# Reading a minibinder's interface with maleylpyruvate isomerase

The target, a bacterial maleylpyruvate isomerase: MRQLYDYFRSSAAYRVRIVLQLKGLSYESINVSLLDNVHQSTRYTRYNAQGLVPTLVEDDGVMLTQSLAICEYLDETYPLPSILPWDAVGRARVRALAQTIACDIHPLNNLRVLRYLEQNLGLSAAKKITWYHHWVIAGFDALELQLQQTRGEYCYGDAVTLADVCLVPQVYNALRFHCDMTSYPTIMEISNNCLNQYAFLNASPEHNFNLREGL

The starting 92-residue minibinder: MFDLDLSKMSEDQVKEQIYALRKILRNLKSGRVSRSFVKEQLEQQKSISDKVISIMYEQMLEKIDEGGSGDDDVESAIKVIEEMIELLESAM

The predicted pose of the binder on its target:
Amino acid sequence: MRQLYDYFRSSAAYRVRIVLQLKGLSYESINVSLLDNVHQSTRYTRYNAQGLVPTLVEDDGVMLTQSLAICEYLDETYPLPSILPWDAVGRARVRALAQTIACDIHPLNNLRVLRYLEQNLGLSAAKKITWYHHWVIAGFDALELQLQQTRGEYCYGDAVTLADVCLVPQVYNALRFHCDMTSYPTIMEISNNCLNQYAFLNASPEHNFNLREGL
Amino acid sequence: MFDLDLSKMSEDQVKEQIYALRKILRNLKSGRVSRSFVKEQLEQQKSISDKVISIMYEQMLEKIDEGGSGDDDVESAIKVIEEMIELLESAM
């Protein structure tokens, strides 16, 4: 059976869970506790040298890392429904929206960065939260404007795309960290439209948090 | 071959379906996926698609079933997908 090395609150793992749900693909979830540092253990780093989640392992033994690469692999291999537009310009625009989140927001606020700021650079808890809010706001200020130009019901027109796959996990974490979302009505409306779909709801951290078996 | 009201599909819907069907076709021809897997994907998407797309998938499933049985008969699925792509292209 296909295996996802997973942590329920990981934004990157949530992206892959959404795509698996959208495409109706079954998988076994293997919990990699980030709180217990299992992701840094030799038990896990043999599957993912970066020590990050997710890692997707197919039945034939193919091992894939990086949530965006995994999502596009799944879209290429299992194309119904598509998460990318049919045209090259549309694909570039969808990827740019997705990468605004996955490359320019999420990595700056990843657990390993927050731990380094606190443990190695001595940031107080309050300053760490200020850091988190700053990068969410900087990214969402730009994204809100971009989405006003591209949106229909979703981030890019009226079909769910990779941009939505990245957006919903980022909104989840922004709300968890108490970011003020009142300036982002476009982002919030789109995120709420996505959460009306079973694929996004079933992939949520709340539906995936009680994983007993781990690595 | 198909009884499908293409006027109920937007131009973008037509193009998105062609794009997805060409990927399925490529995966079938290369042996990456089986006939039964493609049927399973069509069944799942039929249940959650709007009316015209659901009808399209239902007719494809019926034609695939008419062409043969079992996973070894991938050629019938290939033919059905190719014919649907041609129909959709004729509407553009």

The site centres on the target's stretch from Asp75 to Trp86, where an acidic helix end runs into a proline-rich loop. Target residues Leu22 to Gly24 lie alongside. The binder meets this surface mainly through its first two helices and the loop between them.

Every structure here, and every verdict on binding, comes from computation rather than measurement. Each candidate is built from and compared with the current lead, the best design so far.

## Helix 1 and the target's proline-rich loop

What happens when binder Lys15 is changed to Val?

Result: Computed binding drops sharply, and the starting design remains the current lead. Lys15 rests against target Trp86, whereas with Val the model cannot place the binder reliably. A short, branched residue may both miss the ring and suit the helix poorly.

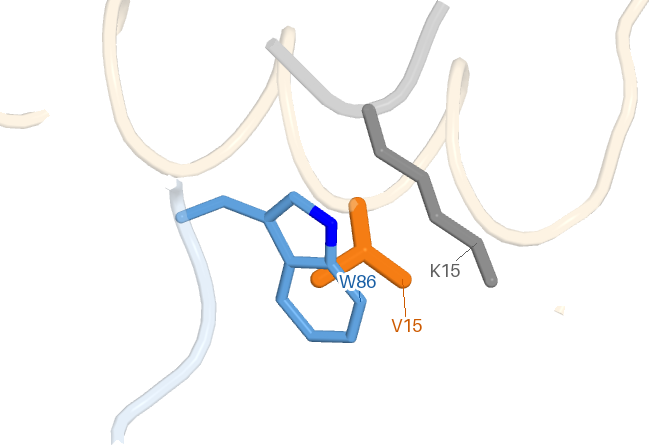
Binder Lys15 to Val beside target Trp86, with the old side chain gray, the new one orange and the target blue. Only one of the repeated predictions is pictured each time, with dashes for its possible hydrogen bonds; only those that persist from model to model count as bonds in the text.

How does the neighbouring binder edit, Glu16 to Gln, fare?

Result: This candidate is predicted to bind far better and becomes the current lead. Glu only leans on target Trp86. Gln hydrogen bonds to target Ser82 and the backbone of Leu84 and Trp86, and touches Pro85. Its amide can donate hydrogen bonds and carries no charge, which probably helps it settle against the loop. Binder Asp12 also gains a hydrogen bond to target Trp86.

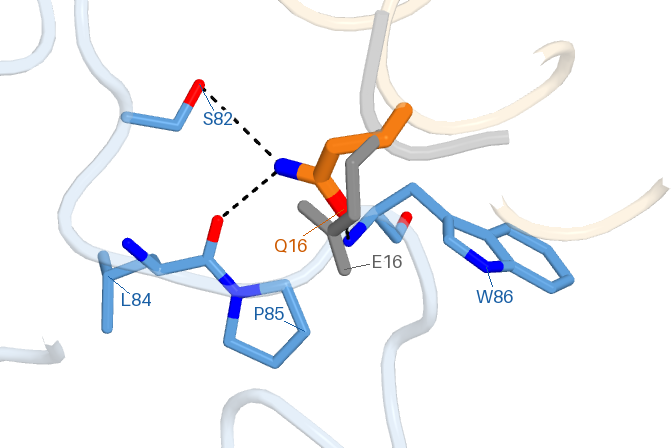
Binder Glu16 to Gln with target Ser82, Leu84, Pro85 and Trp86.

What about binder Lys23 to Arg together with Ile24 to Trp?

Result: The modelled interface deteriorates, so neither edit stays. Lys forms salt bridges with target Asp75 and Glu76, while Arg keeps only the first and bonds to target Ser82, which binder Gln16 releases. Trp meets target Pro79 and Leu80 just as Ile does. Either edit could be responsible.

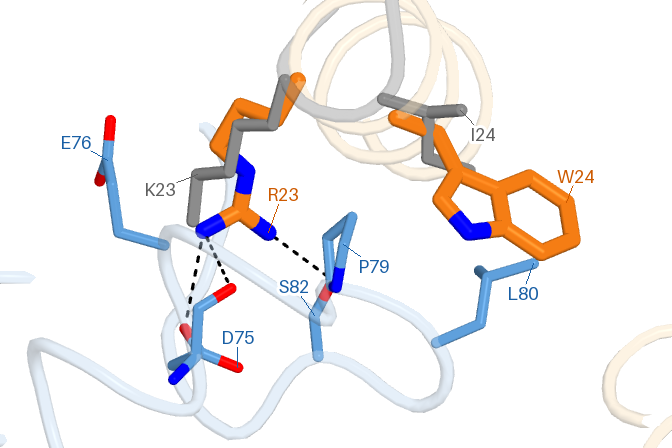
Binder Lys23 to Arg and Ile24 to Trp near target Asp75, Glu76, Pro79, Leu80 and Ser82.

What follows from binder Ala20 to Leu, paired with Arg32 to Met in the loop?

Result: By the model, the candidate is far less likely to bind and is set aside. Ala20 grazes target Pro79, Leu80 and Ser82, and Arg32 lies against target Thr77. After the edits, no dependable binding arrangement emerges. Crowding by Leu is plausible, but cannot be separated from the loss of Arg.

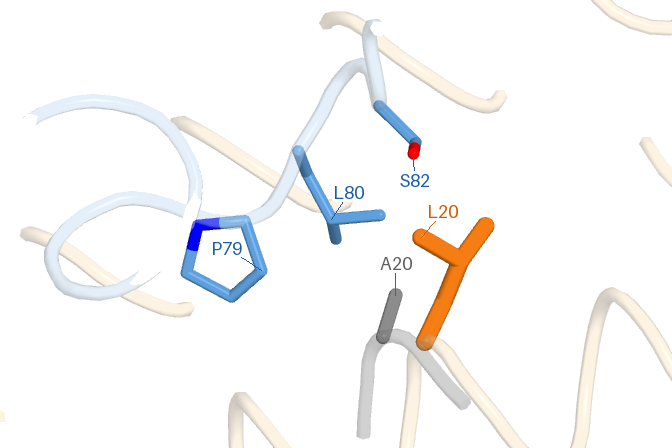
Binder Ala20 to Leu beside target Pro79, Leu80 and Ser82.

## Around target Pro81 and Ser82

On binder helix 2, what do Gln44 to Thr and Gln45 to Met do?

Result: Computed binding holds about level, and the current lead stays. Position 44 remains at the fringe, while Met covers target Leu80 and Pro81 as Gln45 does. Some packing appears elsewhere, but binder Gln16 loses its bond to target Ser82.

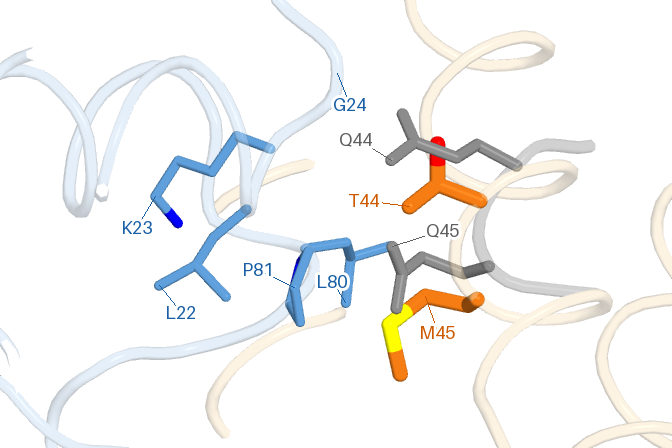
Binder Gln44 to Thr and Gln45 to Met with target Leu22 to Gly24, Leu80 and Pro81.

Back on helix 1, how does binder Gln16 to Arg compare?

Result: The edit is predicted to diminish binding, so Gln is retained. Arg abandons the hydrogen bonds to target Ser82, Leu84 and Trp86 and reaches toward target Ala159 and Val160. Taken with the Glu version, this suggests that the spot prefers an uncharged side chain.

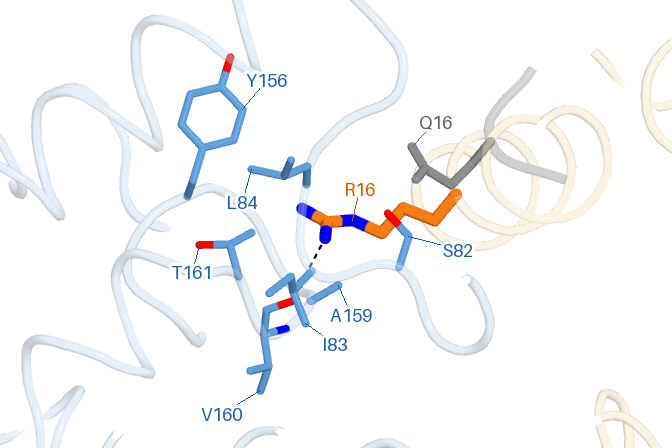
Binder Gln16 to Arg among target residues including Ser82, Leu84, Ala159 and Val160.

## The target's stretch from Asp75 to Leu80

In the binder's loop, what is the effect of Val33 to Leu?

Result: Computed binding goes up, and Leu33 joins the current lead. Val only brushes target Thr77 and Tyr78, but Leu sits against Tyr78. Its extra reach probably gives better hydrophobic contact with the ring. Binder Gln44 also picks up a hydrogen bond to the backbone of target Leu22.

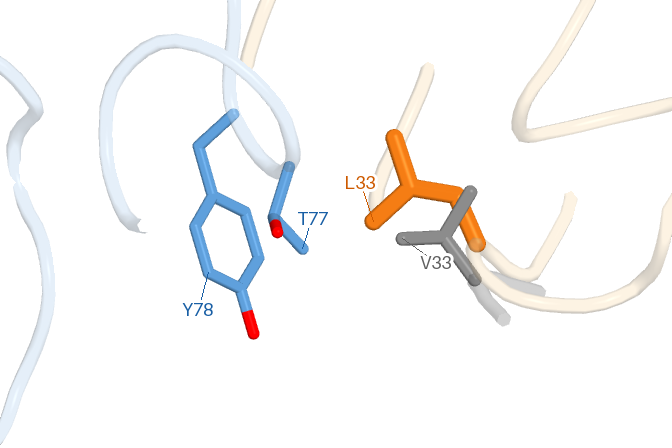
Binder Val33 to Leu beside target Thr77 and Tyr78.

Does binder Ile24 to Met make a difference?

Result: Predicted binding is essentially unchanged, and Met is not adopted. Both side chains lie against target Pro79 and Leu80, suggesting that this patch accepts more than one medium-sized hydrophobic shape.

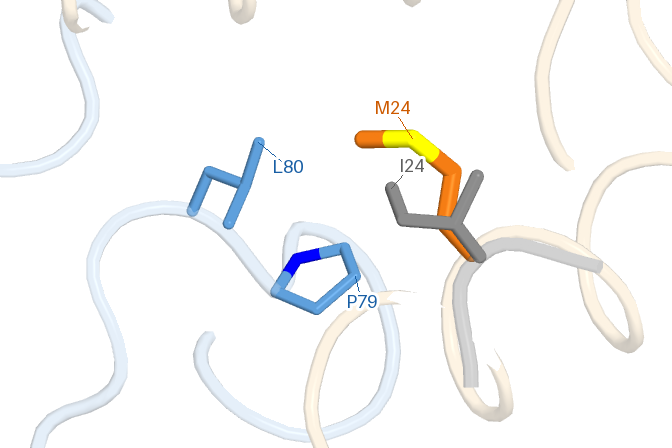
Binder Ile24 to Met with target Pro79 and Leu80.

What happens with binder Tyr19 to Glu plus Lys23 to Thr?

Result: The modelled interface deteriorates severely, and the pair is dropped. Tyr19 spans target Pro85, Trp86 and Arg91, while Glu finds no lasting partner. Thr still touches target Pro79 but loses the salt bridge to Asp75, and the binder shifts position. Both the missing ring and the more negative charge near an acidic surface may contribute.

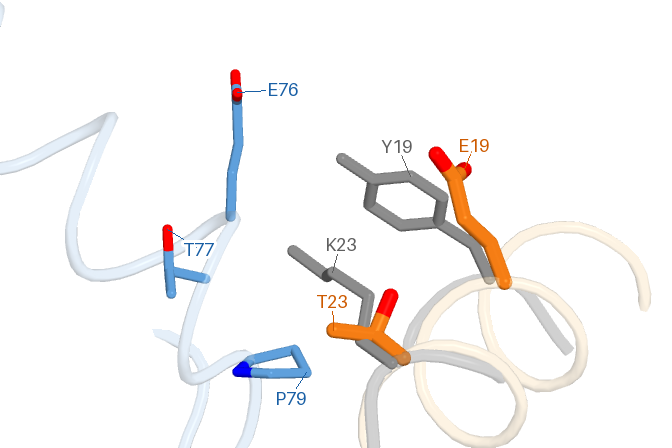
Binder Tyr19 to Glu and Lys23 to Thr near target Glu76, Thr77 and Pro79, with the old binder overlaid on the new pose.

## Helix 2 and its surroundings

How does the binder respond to Gln41 to Ala?

Result: It is about as likely to bind, by the model, and the current lead keeps Gln. That side chain contacts target Tyr78 and Leu80 and hydrogen bonds to the Leu80 backbone. Ala makes no stable contact, so these interactions appear dispensable here.

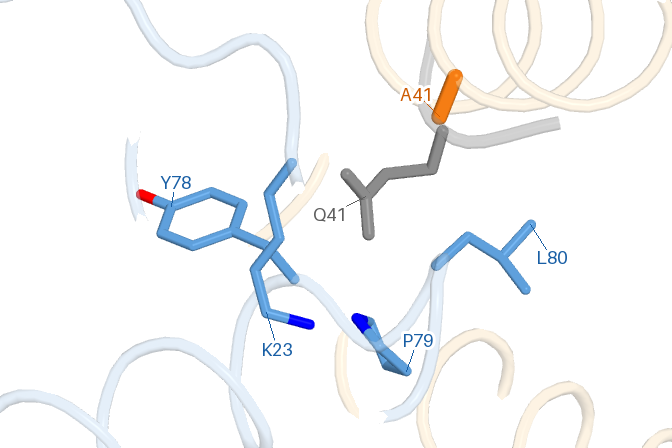
Binder Gln41 to Ala with target Lys23, Tyr78, Pro79 and Leu80.

What comes of combining binder Ile24 to Leu with Gln44 to His?

Result: The pair is predicted to boost binding, and both edits carry forward. Leu keeps contact with target Pro79 but leaves Leu80. His preserves the hydrogen bond to the backbone of target Leu22 and the contact with target Lys23, while trading Pro81 for Gly24. Binder Gln16 regains its bond to target Ser82. Neither edit can be credited alone.

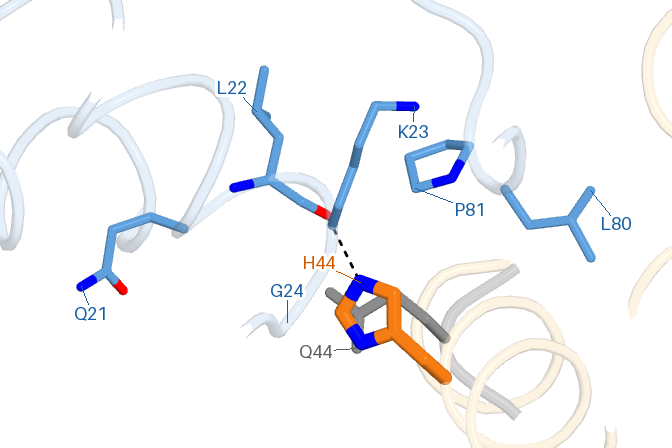
Binder Gln44 to His near target Gln21 to Gly24, Leu80 and Pro81.

And binder Asn27 to Tyr, on helix 1, alongside Gln41 to Met?

Result: Computed binding falls steeply, leaving the current lead in place. Asn27 hydrogen bonds to the backbone of target Glu76 and Thr77, and Gln41 to that of target Leu80. Their replacements touch these residues without bonding, and binder Arg32 and Leu33 lose packing. Since Ala is tolerated at 41, suspicion falls on Tyr27, though the bulkier Met could also interfere.

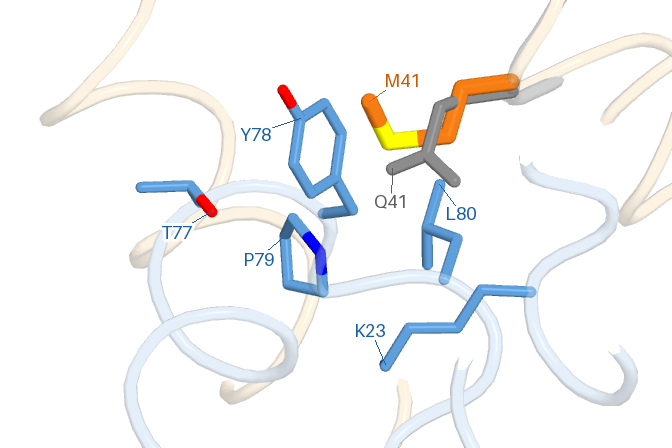
Binder Gln41 to Met with target Lys23 and Thr77 to Leu80.

Where do binder Phe37 to Gln and Gln45 to Gly take the design?

Result: The modelled interface improves, making this the current lead. Phe contacts target Leu25 and Tyr78, whereas Gln37 only skims Tyr78. Gly45 gives up the contacts with target Leu80 and Pro81. Binder His44 gains a hydrogen bond to the backbone of target Gly24, but the contacts do not readily explain the improvement.

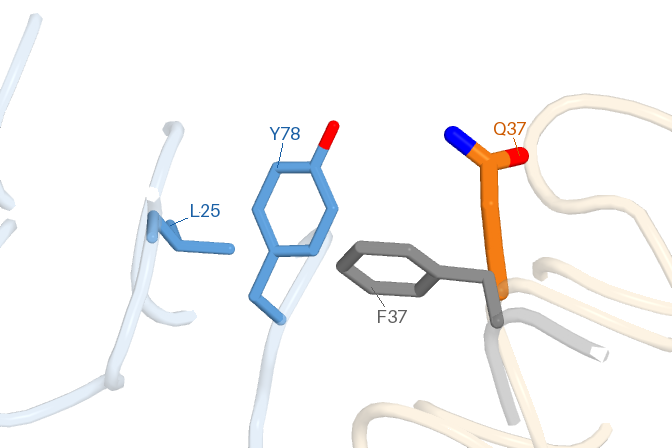
Binder Phe37 to Gln beside target Leu25 and Tyr78.

## Across the target's loop from Tyr78 to Trp86

On helix 1, how do binder Gln16 to Met and Ala20 to Val fare?

Result: Computed binding scarcely moves, and neither edit is kept. Met replaces Gln's hydrogen bonds with packing against target Ser82, Pro85 and Trp86, while Val reaches target Leu80. This fits a preference for neutrality at 16, although Val may be compensating for a loss.

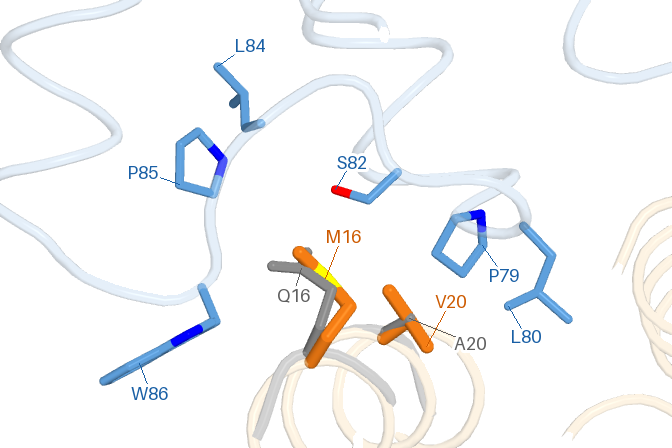
Binder Gln16 to Met and Ala20 to Val with target residues including Leu80, Ser82, Pro85 and Trp86.

What about binder Ile48 to Glu on helix 2, with Tyr57 to Phe on helix 3?

Result: This candidate is predicted to bind much worse and is discarded. Ile48 rests on target Pro81, which Glu hardly reaches, while either ring at 57 contacts target Leu80. A charge beside a nonpolar patch is the likelier cause, though the edits are not tested separately.

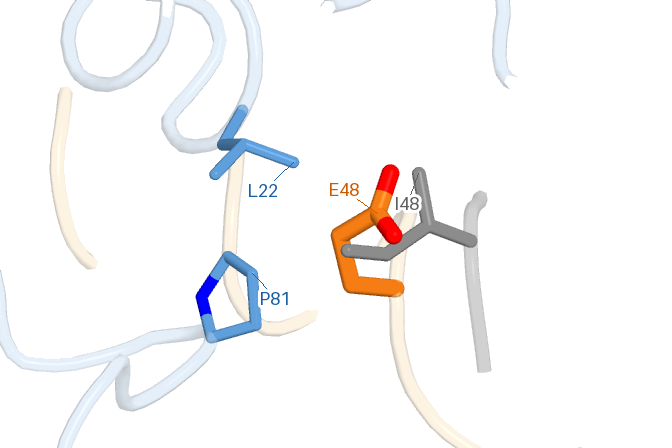
Binder Ile48 to Glu near target Leu22 and Pro81.

Does binder Gln37 to Ile change the picture?

Result: The modelled interface is about as good as before, so Gln stays. Ile makes fuller contact with target Tyr78, while binder Asn27 loses its bond to the backbone of target Thr77. Added hydrophobic contact here brings no evident net gain.

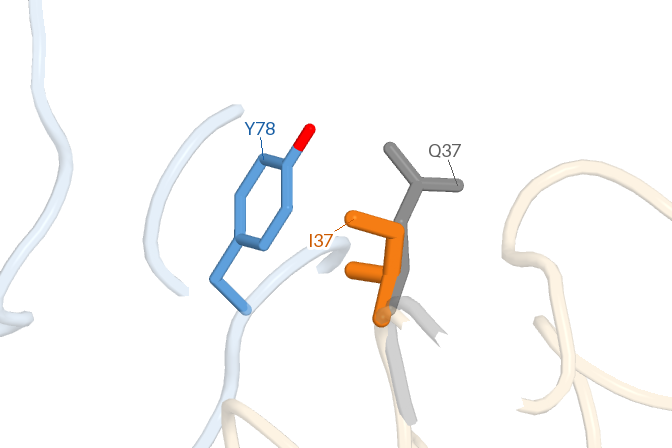
Binder Gln37 to Ile beside target Tyr78.

## The whole interface

The best design overall carries Glu16 to Gln, Ile24 to Leu, Val33 to Leu, Phe37 to Gln, Gln44 to His and Gln45 to Gly. It is predicted to bind far better than the start, with a confidently modelled interface.

Its sequence: MFDLDLSKMSEDQVKQQIYALRKLLRNLKSGRLSRSQVKEQLEHGKSISDKVISIMYEQMLEKIDEGGSGDDDVESAIKVIEEMIELLESAM

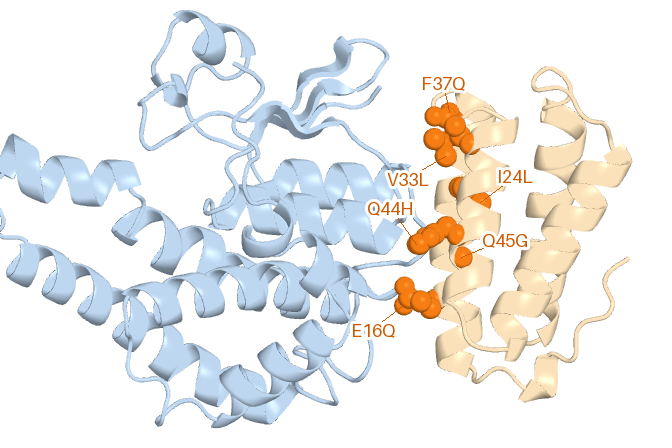
The final complex, with the target pale blue, the binder pale orange and side chains that differ from the start as orange spheres.

On binder helix 1, the predictions favor a neutral residue such as Gln at 16, against the target's Ser82 to Trp86, and a medium-sized hydrophobic residue at 24, over target Pro79. They favor keeping Lys15 beside target Trp86. Paired edits also suggest retaining a small residue at 20, aromatic Tyr19, Lys23 facing target Asp75 and Glu76, and Asn27 bonded to the target's backbone.

Further along the binder, the predictions favor Leu33 against target Tyr78 and, less certainly, His44 by target Leu22 to Gly24 and nonpolar Ile48 on target Pro81. Binder positions 37, 41 and 45 can give up contacts without an apparent net cost. The choices to avoid are Val at 15 and a charge at 16 and, judging from pairs, Glu at 19 or 48 and bulky replacements at 20, 24 or 27.